User: A tryptophan in the tail of Imm1, an immunity protein from Erythrobacter, marks a site that also spans several strands. What does my nanobody touch there?

Target: MSGFHSTLLLGGRPIDAVALREAIVAGSCRELQPGDYGTLQFADNGGERRTLMIEAIGGHGFSLAYDIYSQQQPMANSMWYSQGKEHAEGWLESDAEATVPASSLVSGEEAVRAIAEFLNCPVAAPASLAWTDSNNLEWPEVF

Starting binder: DVQLQASGGGSVQAGGSLRLSCVASQNVYLFYYMGWYRQVPGSQRERVALIQGNKDIVAGSVEGRFTISRDNAKNSIYLQMNNLKPEDSAVYYCRALGPMGYWGQGTQVTVSS

Predicted complex (target, then binder):
């Protein structure tokens, strides 16, 4: 698991990227549940980074963000939110006090599938979800 | 383990400006969800500003006066505070949002009339 780092918390406990991938391969990784959240990041030696951010919104679901950072091609730098509900408007506060689009909520099953896809191929956004460029969203200016 | 170092506090007259800095220790991880909080003795910490990617959100009490920014090359975030008021006097803390709740040491801001 070279180049991966995890701050992901599952069931109140940190899990590193190696342990997480082993659980997924073994078929023992359950869907995400309330209280599961954190970040997975891939970085190579060429200044490329891909980050999957997972925010929990109480018992309502999860908001995922996929960040693209390129040192060599900074015009490609972008952040994308998962697209779950077609008609949801507005913004929510996550359990960790982040502000996330209400439209970004996905299930714990969708979230763990996206995690598995990210660990398998971090240079592509998880293909099981649709994604919206954050720059195409109206962003709140005030809490 | 990430450590956050906040600096740039000090004393200033009302109407003045300060710029706070917060540098992450040594890691190559980019914290895309970061923020500034402040605390007056006897009160709870209050959220002042968040930066999430390249978007910033501020408390209504500081709208138009405070701006949060990020320099990914330096693993740093900043809080530019303009038109300071005595009510802005507090210890200011930076934070990286996440399960571990990483907090910086505070830096004192004192605004005199």

Model: Its CDR2 loop meets that tryptophan, target Trp139, and the tail through Phe143. CDR1 lies across the strands, while binder Arg47 and Arg95 form salt bridges with target Glu93 and Glu97, respectively. All structures and binding outcomes here are computed predictions, not measurements. Numbering is sequential along each chain, and each step modifies the parent, the best design so far.

User: Could I57E weaken the interaction?

Model: Yes, it likely weakens it greatly. In CDR2, Ile57 rests against target Thr99, Val142 and Phe143, whereas the glutamate variant cannot be placed reliably. This largely nonpolar patch probably resists burying a charge.

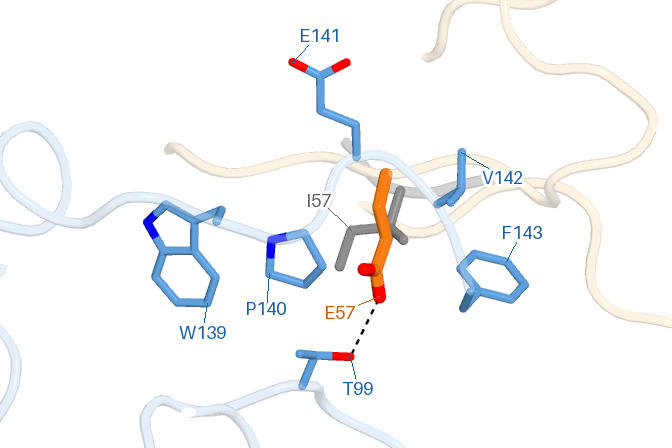
I57E, with the old side chain gray, the new one orange, and target residues including Thr99, Val142 and Phe143 blue. These views use one predicted model apiece and draw its polar contacts as dashes; the discussion ignores those that don't recur across predictions.

User: Does Y29F make the binder stick better?

Model: Yes, predicted binding improves, making this the parent. In CDR1, Tyr29 leans on target Gln41, while phenylalanine finds no consistent partner, so the contacts leave the gain unexplained.

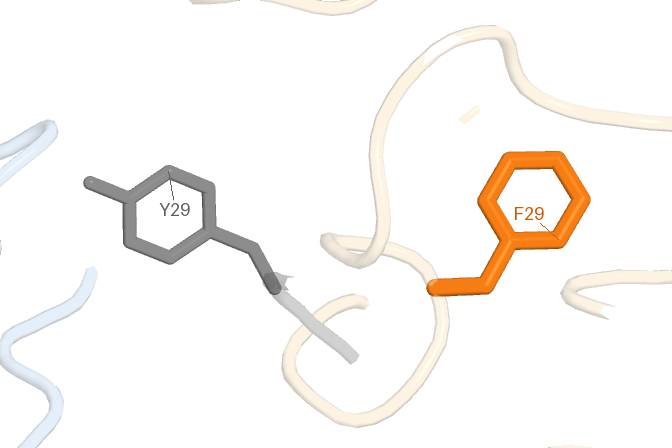
Y29F, with no target residue near enough to draw.

User: What would you expect from K55L?

Model: Much weaker predicted binding. In CDR2, Lys55 hydrogen-bonds to target Asn135 and lies against Trp139. Leucine cannot make that bond, and the binder shifts, placing it against target Gly38, Thr39, Met53 and Glu55.

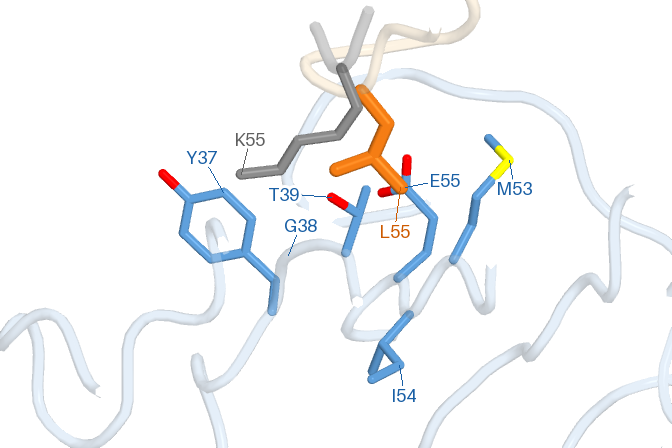
K55L with target Gly38, Thr39, Met53 and Glu55.

User: In which direction do R95F and G98E together push binding?

Model: Sharply downward, in the prediction. In CDR3, Arg95 pairs with target Glu97 and Gly98 grazes target Tyr37; the variant has no dependable placement. Losing a positive charge and adding a negative one may suit this acidic surface poorly, but neither change is isolated.

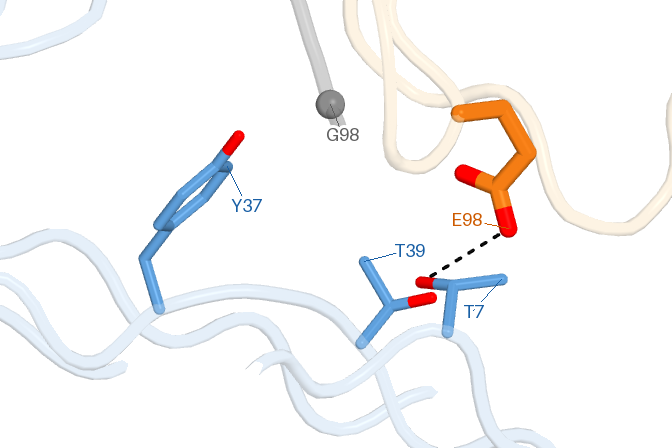
G98E with target Thr7, Tyr37 and Thr39.

User: Could V28E with D56V weaken the interaction?

Model: Unlikely; the pair is predicted to strengthen it, and both join the parent. In CDR1, Val28 has no stable contact, but Glu28 touches target His5 and hydrogen-bonds through its backbone to target Arg49. CDR2 position 56 only skims the tail either way. Binder Tyr33 and Met100 also gain contacts with target Met79 and Pro14, respectively. Neither change can take sole credit.

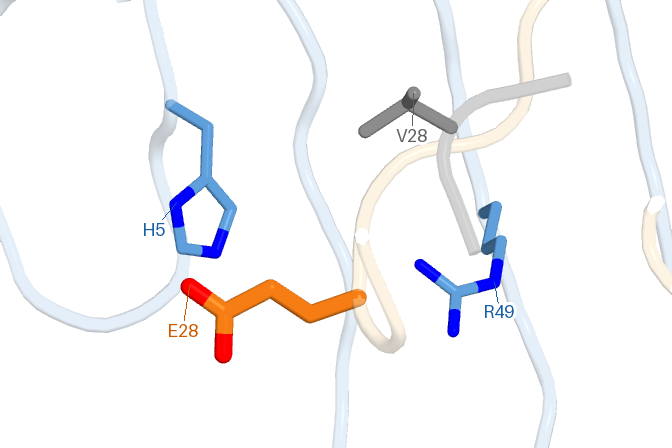
V28E with target His5 and Arg49.

User: Does Y33F improve the grip?

Model: No, modelled binding worsens. Phenylalanine keeps this CDR1 position's packing against target Met53, Glu55, Met79 and Ala98 but loses the hydrogen bond to Tyr81, suggesting that the hydroxyl matters.

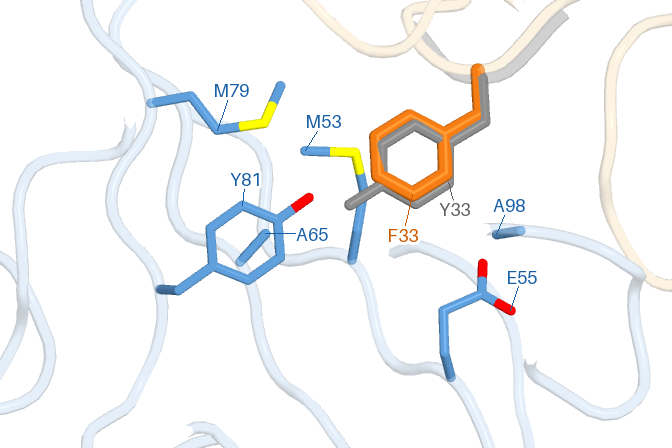
Y33F with target Met53, Glu55 and Tyr81.

User: What should G98P do to binding, if anything?

Model: It is expected to weaken it. Proline trades glycine's faint touch on target Tyr37 for packing against Glu55, while binder Met100 loses target Pro14. The rigid ring may bend CDR3 unfavorably.

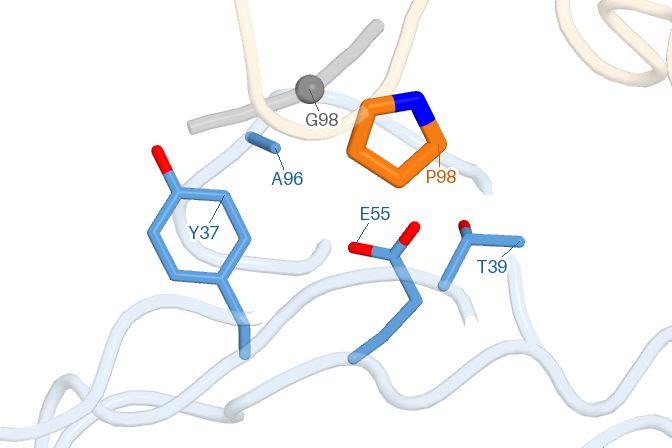
G98P with target Tyr37 and Glu55.

User: Which way does L97F move binding?

Model: Downward, as computed. In CDR3, Leu97 touches target Ala98, and phenylalanine adds Ala96 and Glu97. Despite further gains elsewhere, binder Met100 again loses target Pro14, so the extra bulk may displace the loop.

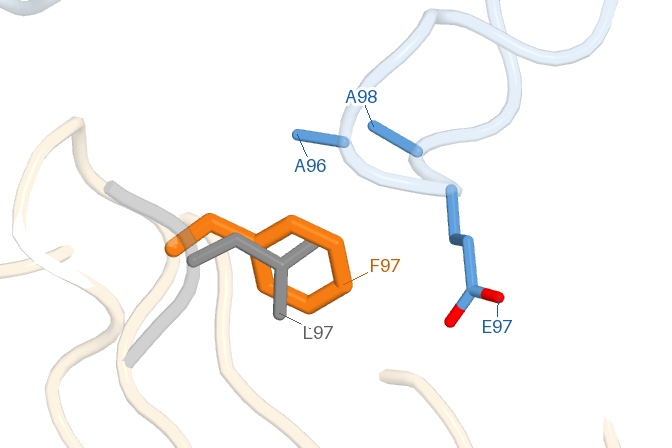
L97F with target Ala96, Glu97 and Ala98.

User: Could F29Y loosen the interaction?

Model: Unlikely; predicted binding stays similar, and the parent keeps Phe29. That ring now nestles against target His5, Thr7, Thr39 and Gln41, whereas tyrosine only brushes Gln41 and Arg49. Binder Ile57 gains target Pro140, but the contacts do not clearly explain why phenylalanine's earlier advantage disappears.

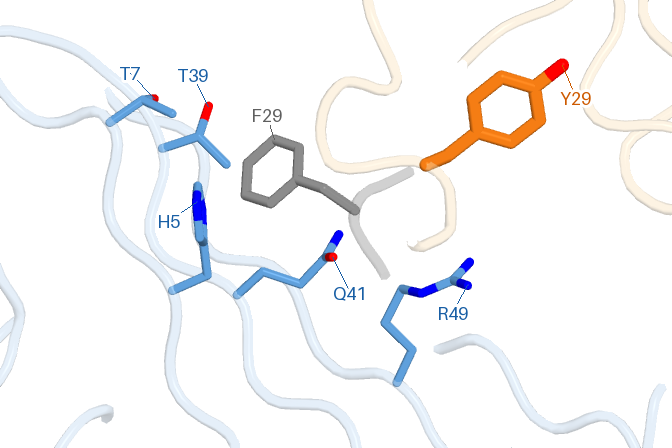
F29Y with target His5, Gln41 and Arg49.

User: Do N27Y and Q52I make the binder stick better?

Model: No, predicted binding is far worse. CDR1 position 27 loses its light touch on target Arg49. In CDR2, Gln52 contacts target Ala98 and Thr99, bonding to the latter's backbone; isoleucine meets Trp139 instead. The binder shifts, and its Tyr33 loses target Met53, Glu55 and Tyr81. Losing glutamine's bond may contribute, though the changes are not separated.

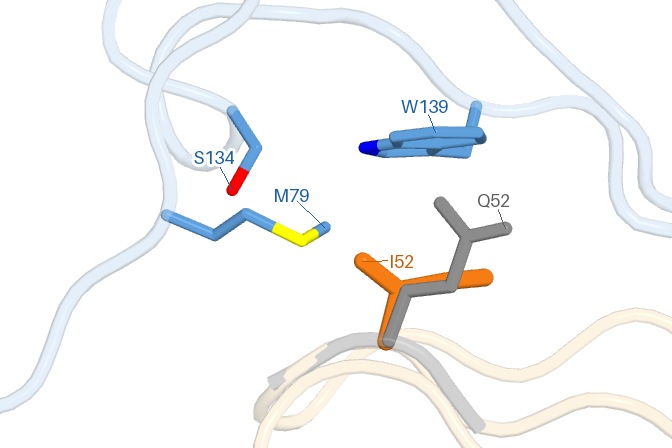
Q52I with target Met79, Ser134 and Trp139.

User: What do you expect G98S to do?

Model: Probably nothing; computed binding is similar, so glycine stays. Serine grazes target Tyr37 as glycine does, plus Thr7, and CDR2 gains tail contacts without evident benefit. A small side chain seems tolerated here.

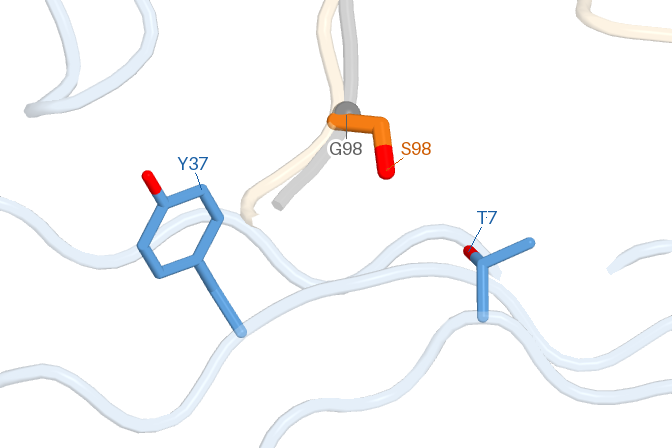
G98S with target Thr7 and Tyr37.

User: Where do E28I and P99Q push binding?

Model: Steeply downward, by prediction. Binder position 28 loses target His5 and Arg49. In CDR3, Pro99 fits against target Leu9, Tyr37 and Gly38, while glutamine merely skims Thr7 and Tyr37. Both loops give up contacts, so either change could be responsible.

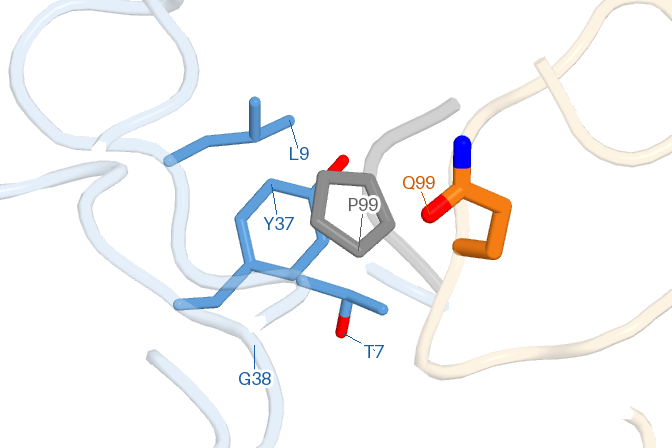
P99Q with target Leu9, Tyr37 and Gly38.

User: Could G53N weaken the interaction?

Model: Yes, a large loss is predicted. In CDR2, Gly53 just reaches target Met79; with asparagine, no reliable arrangement emerges. The position may lack room for a side chain or need glycine's backbone flexibility.

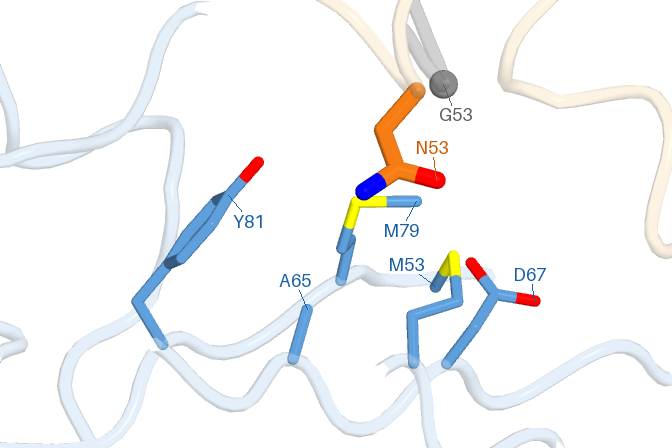
G53N with target Met53, Met79 and Tyr81.

User: Does Y32N tighten binding?

Model: Yes, modelled binding improves, and this becomes the parent. In CDR1, Tyr32 lies against target Met53, Asp67 and Met79; asparagine keeps the Met53 contact and the hydrogen bond to Asp67. Binder Gln52 gains a bond to target Tyr81, although binder Tyr33 loses target Met79. The smaller residue may let CDR2 settle closer.

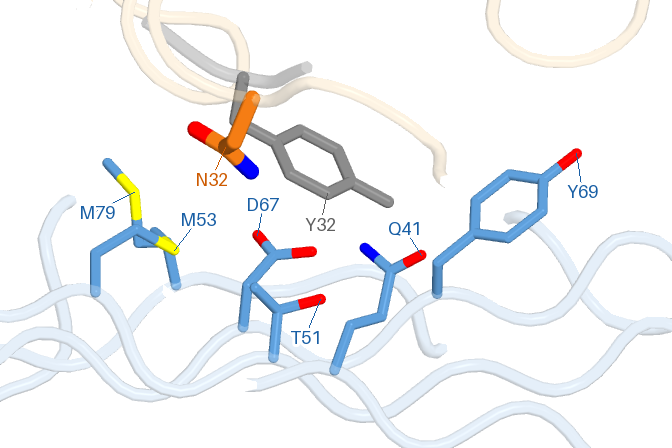
Y32N with target Met53, Asp67 and Met79.

User: What effect would K55N have?

Model: A severe drop in predicted binding. Binder Lys55 now lies along target Ser134, Asn135 and Trp139, still bonding to Asn135, while the variant finds no convincing placement. Asparagine is polar but perhaps too short.

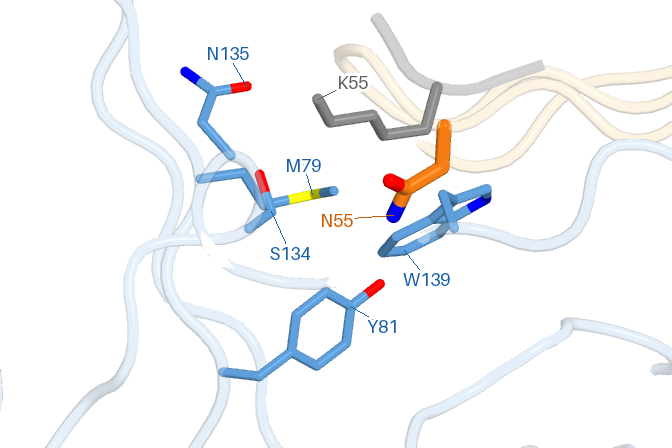
K55N with target Ser134, Asn135 and Trp139.

User: In which direction does I57E push binding in this parent?

Model: Far downward again, in the prediction. Binder Ile57 now touches target Trp139 as well as Thr99, Val142 and Phe143. Glutamate leaves the placement uncertain, consistent with a patch that prefers nonpolar partners.

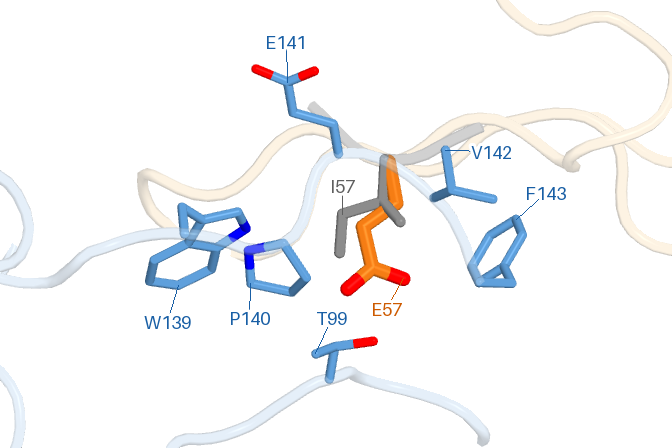
I57E with target Trp139, Val142 and Phe143.

User: Could K55R weaken binding?

Model: Yes, it is expected to weaken it greatly. Arginine keeps lysine's charge, its bond to target Asn135 and its contact with Trp139, but loses Ser134. Binder Gln52 also loses its bond to target Tyr81. Taken with leucine and asparagine, this suggests that lysine's particular length and shape matter alongside its charge.

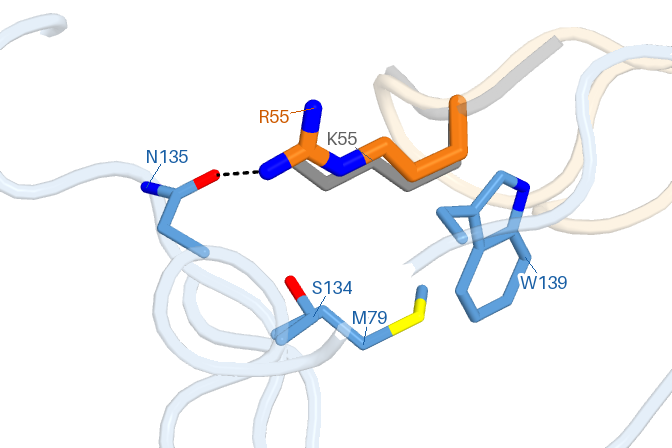
K55R with target Ser134, Asn135 and Trp139.

User: Which design comes out best?

Model: The one carrying V28E, Y29F, Y32N and D56V. It is predicted to bind far better than the start, with a confidently modelled interface.

Final binder: DVQLQASGGGSVQAGGSLRLSCVASQNEFLFNYMGWYRQVPGSQRERVALIQGNKVIVAGSVEGRFTISRDNAKNSIYLQMNNLKPEDSAVYYCRALGPMGYWGQGTQVTVSS

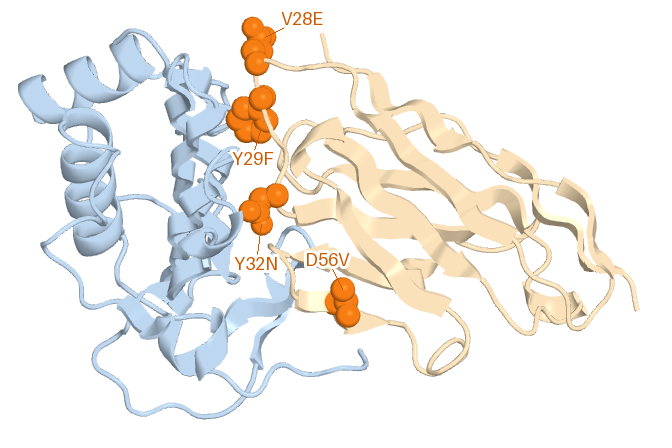
The whole final complex, with the target pale blue, the binder pale orange and the changed side chains as orange spheres.

User: What does this target want from a binder?

Model: At the target's tail and nearby helix, the predictions favor nonpolar Ile57 and specifically lysine at binder position 55, with the binder's Val58 backbone bonding to target Glu141 and Phe143. Over the strands, they favor binder Tyr33 with its hydroxyl, compact polar Asn32 and tiny Gly53. Either phenylalanine or tyrosine serves at position 29 once Glu28 and Val56 are present.

Binder Glu28, Gln52, Arg95 and Pro99 supply hydrogen bonds, a salt bridge and packing that look worth keeping, though that evidence comes from paired changes. In the binder, the predictions disfavor an acid at 57, leucine, asparagine or arginine at 55, asparagine at 53, phenylalanine at 33 or 97, and proline at 98.